# Nanobody mutations at a receiver domain interface

The target is Cyclic-phosphate processing Receiver domain-containing protein.

Target sequence: MGIYKLFLDDIREVSTVYPSLSNDDFIIVRNFEDFKQVIIEKGLPSFISFDNDLGLNPDGTLAPDGYTATKWLVYESGLDLKELKFKVHSANPVAKKQIESLLNNYIQFLNKS

Starting nanobody, numbered sequentially along the chain: EVQLVESGGGLVKPGGSLRLSCAASGFTFSDYIMAWFRQAPGKEREFVSAIDTRGATFYADSVKGRFTISRDNAKNSLYLQMNSLRAEDTAVYYCAAIEQSSEGGHYPYWGQGTLVTVSS

Predicted complex (target, then binder):
């Protein structure tokens, strides 16, 4: 567990989503590749705030979204997520539910005997 | 049925302007990222501009400062204002749409195109 918090959002500053917090409290990543790279280099953060809609690739195709980052974290990263705290700050209710369900179910599974 | 119909193409002199339109139907327009692509003769189709569901705009480097994308969700319409046109802008211009949601990827929906010719 690293001593840092991660904010995944292609556009917004932290205070737009959490008015009492600032960018100084977080490492901010703007896309899925940087999300992976930071976690690979620094380890699992203590807290992640997920957006879902992460914009476009330079060639105009749709960039991988926050749910894709969540699937990577659960299925590919190999990290122990037992102590991970998170929120989903996406306005997309379907994506919010998908991300919350995947993480909650997986963490719940890890905590059972 | 999803339909995208472009209009506004034509012949224009270098330095001139055109406004392209794309009329959309068959989906909830406000839930979609809308984009313009173009294909010049003998070349691969290339990205021109996009506007997402939040109104954020994206431009290829070759058109920045000259082209302006916009959308009107009430009219289910996408626009491209093209200024300071150059011979290199000659192409068939395509409207494309992809749902702002799940997994990224390529645009599944395309119009038939409208020809823009920039020539003396």

All structures and binding outcomes described here are computed, and none is measured experimentally.

1. With the starting nanobody as the template, the best design so far, what do p.Ile98Glu and p.Tyr107Asp in its CDR3 loop do? Result: predicted binding is greatly reduced. In the template, Ile98 rests against target Leu62, while Tyr107 lies on target Gly60 and hydrogen-bonds to its backbone. The variant has no reliable pose. Burying carboxylates here is probably costly, though the two mutations cannot be judged separately.

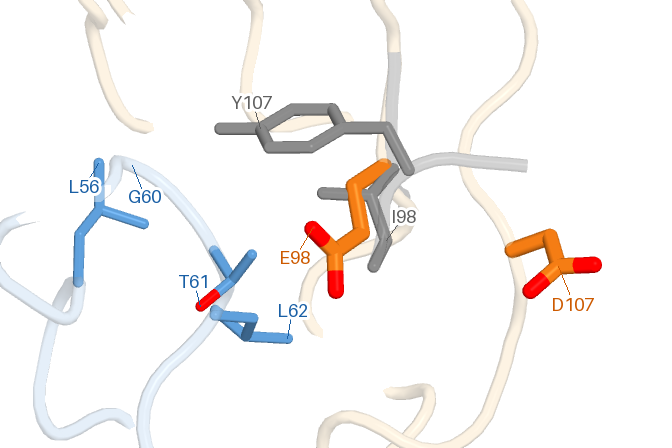
Mutations p.Ile98Glu and p.Tyr107Asp are overlaid on the template's pose near target Gly60 and Leu62, with old side chains gray, new ones orange and target residues blue. These views use one predicted model apiece and draw its polar contacts as dashes; some don't hold up in repeat predictions, and the text doesn't count them.

2. What follows from p.Arg54Lys and p.Phe58Leu in CDR2? Result: the modelled interaction gets weaker, and the template stays. Binder Arg54 forms a salt bridge with target Asp10, and binder Phe58 touches target Leu56; where their replacements sit is uncertain. Charge and hydrophobic character are both conserved, so the shape of the guanidinium group, the aromatic ring or both may matter.

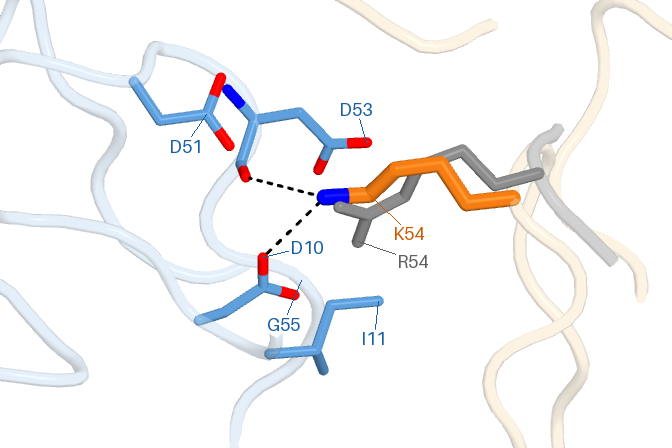
Mutation p.Arg54Lys is shown with target Asp10, Asp51 and Asp53.

3. How does p.Gly104Tyr in CDR3 fare? Result: predicted affinity is lower, so glycine stays. Binder Gly104 only grazes target Leu62 and Ala63, and the tyrosine variant cannot be placed with confidence. The ring may lack room, or the loop may need a backbone shape that glycine adopts more easily.

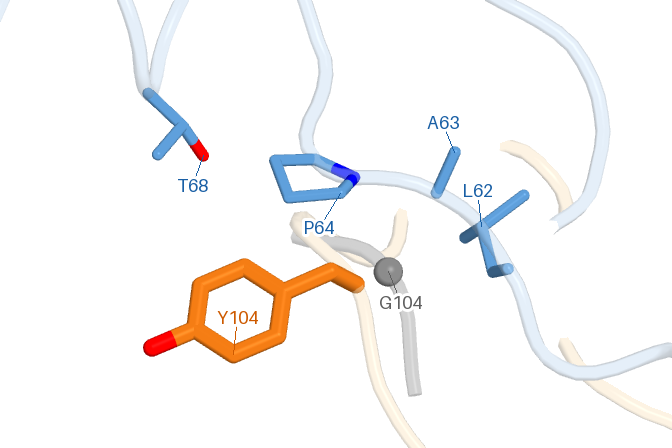
Mutation p.Gly104Tyr appears beside target Leu62, Ala63 and Pro64.

4. What is the effect of p.Ser101Asn in CDR3? Result: predicted binding is improved. Binder Ser101 scarcely reaches target Asp65, whereas asparagine hydrogen-bonds to target Asn92 and rests against target Val94, in a helix. The longer side chain and its amide seem to reach a patch that serine misses. This variant becomes the template.

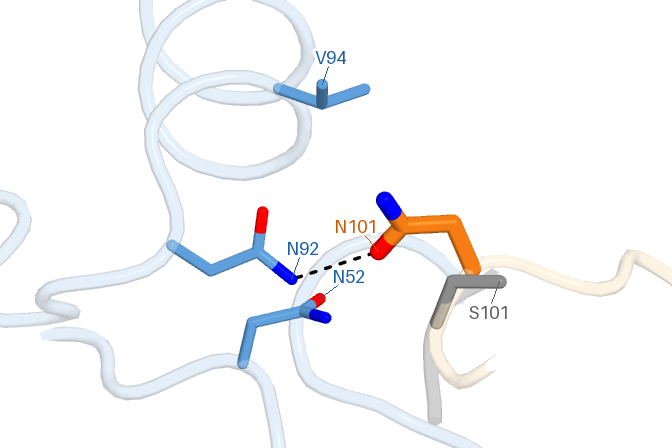
Mutation p.Ser101Asn is shown with target Asn52, Asn92 and Val94.

5. What happens with p.Tyr107Phe in CDR3? Result: the mutation is predicted to destabilize the complex greatly, and it is dropped. Phenylalanine retains the ring that lies against target Gly60 but lacks the hydroxyl for a hydrogen bond to that residue's backbone. No dependable pose emerges, but so small a chemical change suggests that this bond is an important anchor.

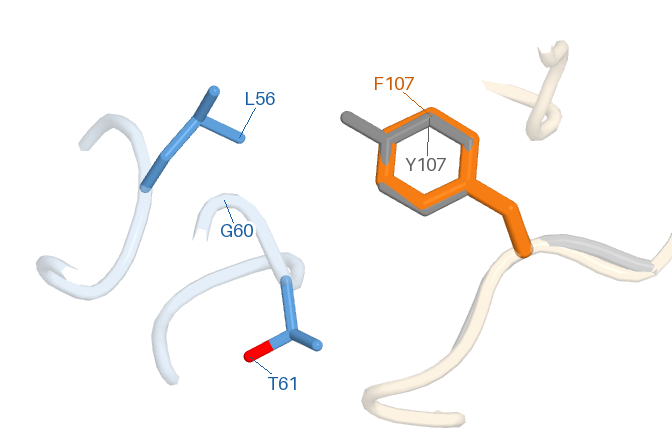
Mutation p.Tyr107Phe is overlaid on the template's pose near target Leu56, Gly60 and Thr61.

6. How do p.Phe58Tyr in CDR2 and p.Asn101Gln in CDR3 act together? Result: predicted binding is essentially unchanged, and the template stays. Either ring at binder position 58 contacts target Gly55 and Leu56. Binder Gln101 gives up the contacts with target Asn92 and Val94 and merely brushes Asp65. Tyrosine might offset that loss, but the contacts do not explain the tie.

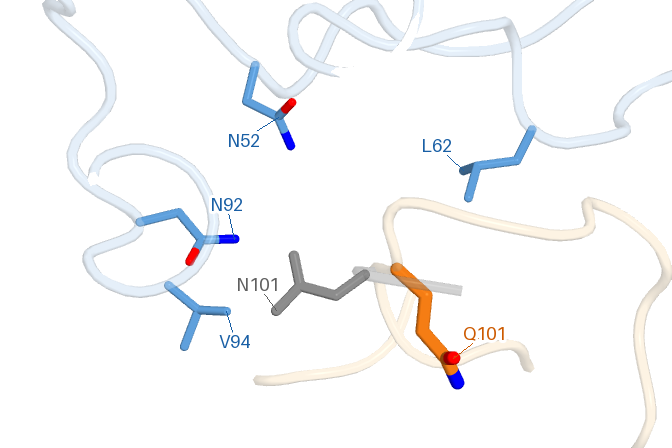
Mutation p.Asn101Gln appears with target Asn92 and Val94.

7. What does p.Tyr107His in CDR3 do? Result: predicted affinity is much lower, so tyrosine stays. The variant has no trustworthy pose. Histidine is aromatic and can form hydrogen bonds, but it is probably too short to reach the backbone of target Gly60 as tyrosine does. Together with steps 1 and 5, this suggests a need for a ring carrying a precisely placed hydroxyl.

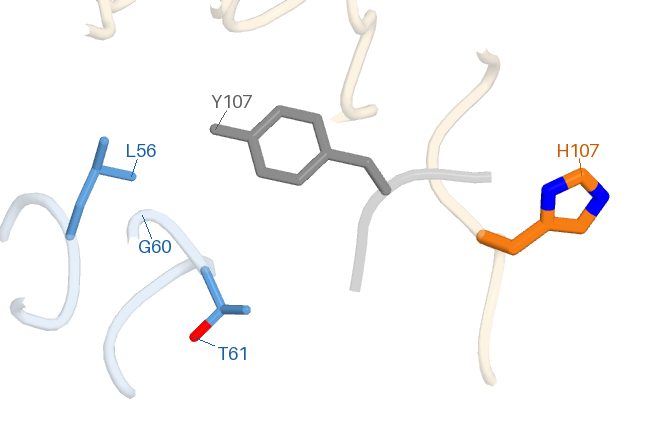
Mutation p.Tyr107His is overlaid on the template's pose beside target Leu56, Gly60 and Thr61.

8. What comes of pairing p.Phe58Tyr in CDR2 with p.Gly105Pro in CDR3? Result: the modelled interaction gets stronger, and both mutations enter the template. Binder Tyr58 still meets target Gly55 and Leu56, and binder Pro105 keeps the main-chain hydrogen bond to target Leu62, while binder Asn101 slips off target Val94. These contacts do not account for the gain. Proline may stiffen the loop in its bound shape, but neither mutation is tested alone.

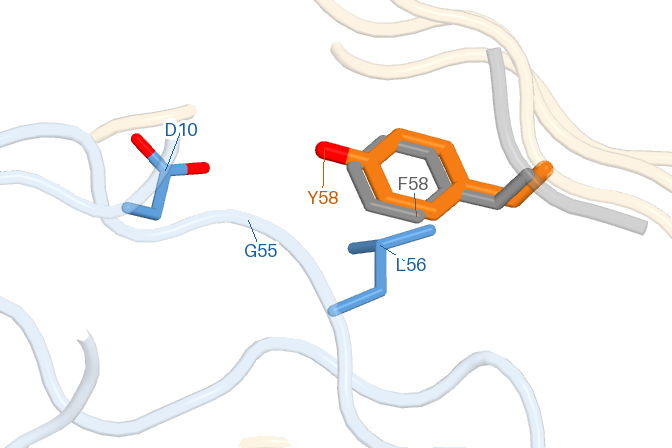
Mutation p.Phe58Tyr is shown with target Asp10, Gly55 and Leu56.

9. How does the template respond to p.Ala56Ile in CDR2 and p.Gln100Arg in CDR3? Result: the predicted effect is positive, and both are carried forward. Binder Ile56 settles against target Ile11, which alanine hardly reaches. At binder position 100, simple contact with target Asp53 becomes a salt bridge, and the arginine also leans on target Asn92. Binder Asn101 regains target Val94. Added hydrophobic contact and charge pairing may both contribute.

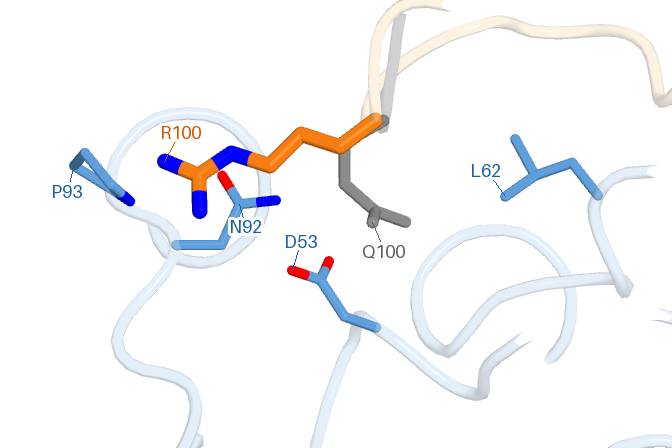
Mutation p.Gln100Arg appears with target Asp53, Asn92 and Pro93.

10. What do p.Tyr58Leu in CDR2 and p.Asn101Ser in CDR3 bring? Result: the modelled interaction gets much weaker, and neither is kept. Binder Leu58 touches target Leu56 as tyrosine does and adds target Pro58, but binder Ser101 loses target Asn92 and Val94 and finds no stable partner. Binder Arg100 also leaves Asn92. A new salt bridge from binder Arg54 to target Asp53 apparently cannot make up for losing these contacts, the aromatic ring or both.

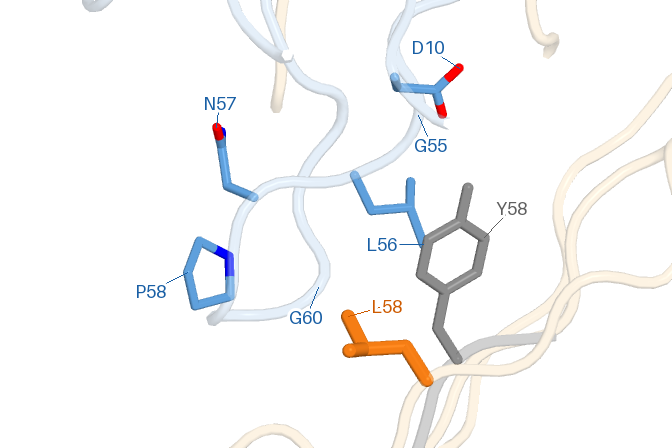
Mutation p.Tyr58Leu is shown with target Gly55, Leu56 and Pro58.

11. What is the outcome of p.Arg54Phe in CDR2? Result: predicted binding is reduced, so arginine stays. In the template, Arg54 pairs with target Asp10, lies against target Asp53 and hydrogen-bonds to the latter's backbone. Phenylalanine touches target Asp53 and Ala91 but makes neither polar bond, and binder Arg100 loses its salt bridge too. Bulk alone seems a poor match for this acidic patch.

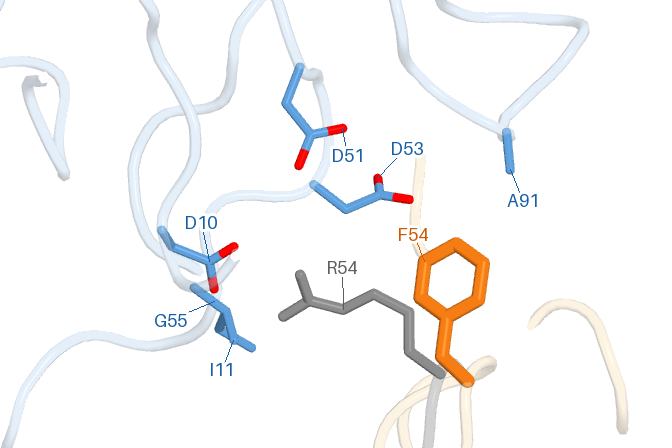
Mutation p.Arg54Phe appears with target Asp10, Asp53 and Ala91.

12. How do p.Ile33Asn in CDR1 and p.Arg100Tyr in CDR3 fare? Result: the predicted effect is strongly negative, and the template stands. Binder Ile33 normally contacts target Leu56, and binder Arg100 engages target Asp53 and Asn92. The variant's placement is uncertain. A polar amide beside leucine and the loss of a positive charge beside aspartate are both plausible causes.

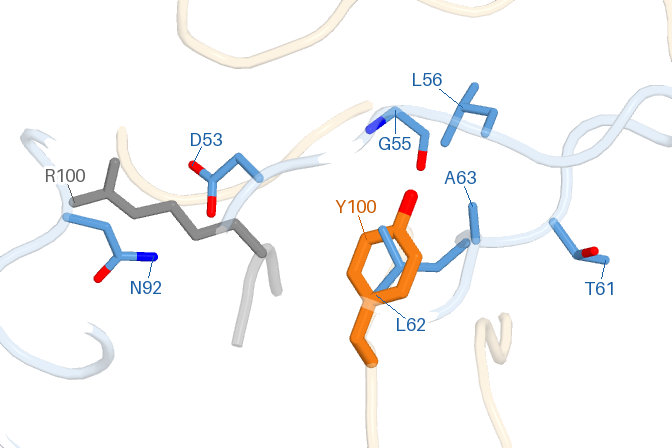
Mutation p.Arg100Tyr is overlaid on the template's pose near target Asp53, Leu62 and Asn92.

13. What happens when CDR3 takes p.Arg100Gln and p.Asn101Gly? Result: predicted affinity is lower, and neither is retained. Binder Gln100 only skims target Asp53, and binder Gly101 makes no lasting contact, so their predecessors' salt bridge and hold on target Asn92 and Val94 are gone. Binder Arg54 now pairs with Asp53, but binder Asp52 also comes near that like charge. Lost contacts and repulsion could each play a part.

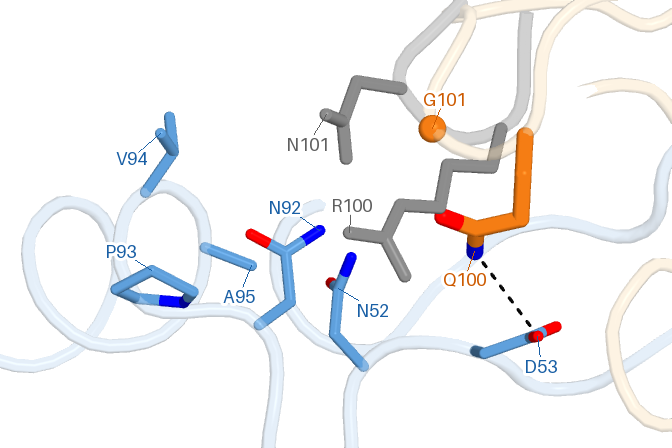
Mutations p.Arg100Gln and p.Asn101Gly are shown with target Asp53, Asn92 and Val94.

14. What follows from p.Arg54Tyr and p.Tyr58Met in CDR2? Result: predicted binding is sharply reduced, and the template stays. Binder Tyr54 lacks the salt bridge to target Asp10 and hardly meets target Asp53. Binder Met58 keeps target Leu56 and adds Pro58, while binder Arg100 and Asn101 lose their packing against target Asn92 and Val94, respectively. The missing charge probably matters, as in step 11, and losing the ring at position 58 may add to the cost.

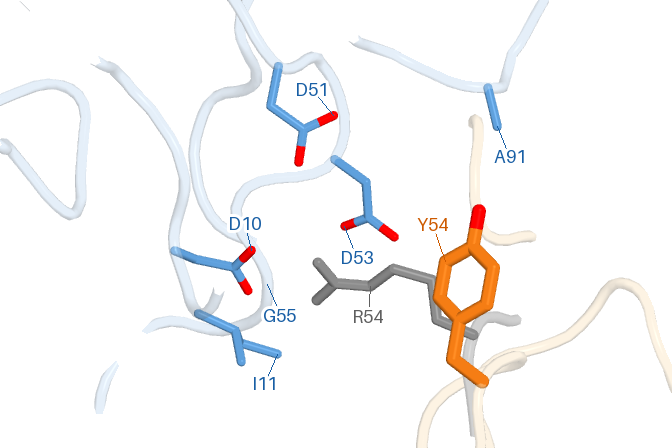
Mutation p.Arg54Tyr appears with target Asp10, Ile11 and Asp53.

15. What if p.Thr53Arg and p.Arg54Thr swap two neighbours in CDR2? Result: the swap is predicted to destabilize the complex severely and is not kept. Binder Thr53 has only a glancing contact with target Asp53, and after the swap neither position holds the target. Binder Arg100 gains packing with Asp53 and a hydrogen bond to the target Gly55 backbone, but CDR3 lets go of target Asn92 and Val94, and binder Asp52 nears the like-charged Asp53. Net charge is the same, so the arginine's location appears to be what counts.

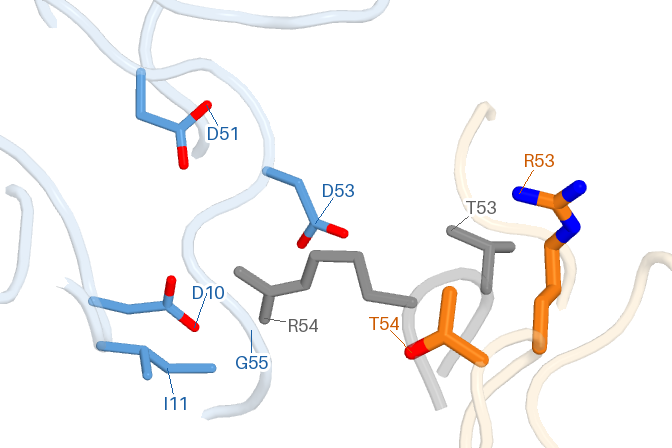
Mutations p.Thr53Arg and p.Arg54Thr are shown with target Asp10, Asp53 and Gly55.

16. What do p.Glu99Trp and p.His106Gly in CDR3 do? Result: predicted affinity is about the same, and the template is retained. Binder position 99 only grazes target Leu62 with either side chain, and glycine removes just the faint contact between binder His106 and target Thr61. Both positions seem peripheral, which would explain their tolerance of such large chemical changes.

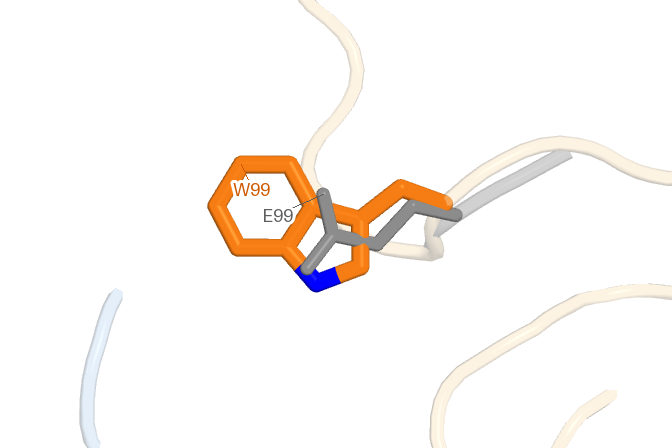
Mutation p.Glu99Trp is shown with no target residue near enough to draw.

17. How does p.His106Gly fare alongside p.Pro105Val in CDR3? Result: the predicted effect is negative, and neither is adopted. Binder Val105 keeps the main-chain hydrogen bond to target Leu62 and adds packing against Thr61 and Leu62. Binder Ile33 also reaches Leu62, while binder Gly106, like histidine, just brushes Thr61. The contacts do not explain the decline. Since step 16 tolerates Gly106, the loss of proline's rigidity is a possible cause, though it is not isolated.

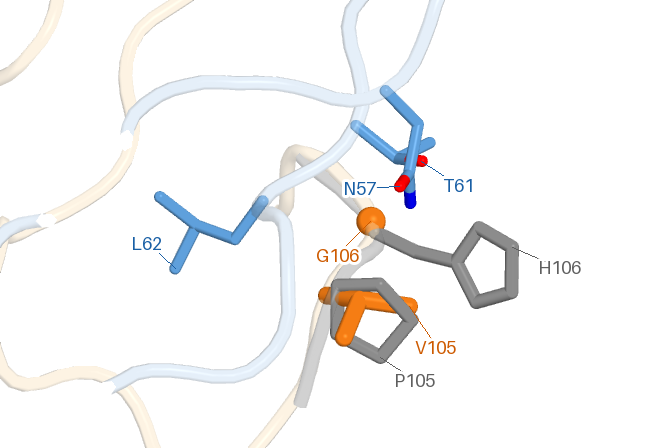
Mutations p.Pro105Val and p.His106Gly appear with target Asn57, Thr61 and Leu62.

The highest-ranked design is the template from step 9, which carries p.Ala56Ile, p.Phe58Tyr, p.Gln100Arg, p.Ser101Asn and p.Gly105Pro. Its predicted binding is greatly improved over the start, and its interface is modelled with confidence.

Final sequence: EVQLVESGGGLVKPGGSLRLSCAASGFTFSDYIMAWFRQAPGKEREFVSAIDTRGITYYADSVKGRFTISRDNAKNSLYLQMNSLRAEDTAVYYCAAIERNSEGPHYPYWGQGTLVTVSS

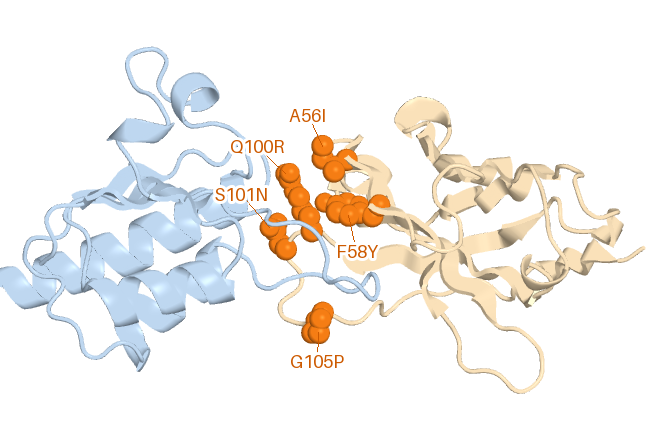
The whole final complex shows the target in pale blue and the binder in pale orange, with side chains that differ from the start as orange spheres.

What, then, does this target want from a binder? Along the target loop from Leu56 to Leu62, the predictions favor hydrophobic packing combined with hydrogen bonds to the backbone. Binder Tyr107 is the clearest requirement, with its ring and hydroxyl at target Gly60. Binder Ile33 and an aromatic residue at position 58 cover target Leu56, framework Phe47 lies against target Asp59 and Gly60, and binder Ile98 and the Pro105 backbone hold target Leu62. Phe47 is never varied, and support for positions 33, 58, 98 and 105 comes only from paired mutations.

At target Asp10 and Asp53, the predictions favor arginines at binder positions 54 and 100. Beside them, they favor a hydrophobic binder Ile56 against target Ile11, and the short amide of binder Asn101 at target Asn92 and Val94. Binder positions 99 and 106 look permissive. The predictions argue against replacing Tyr107 even with a similar residue, removing or shifting Arg54, adding bulk at Gly104 and, less certainly, putting polar side chains at positions 33 and 98 or nonaromatic ones at 58.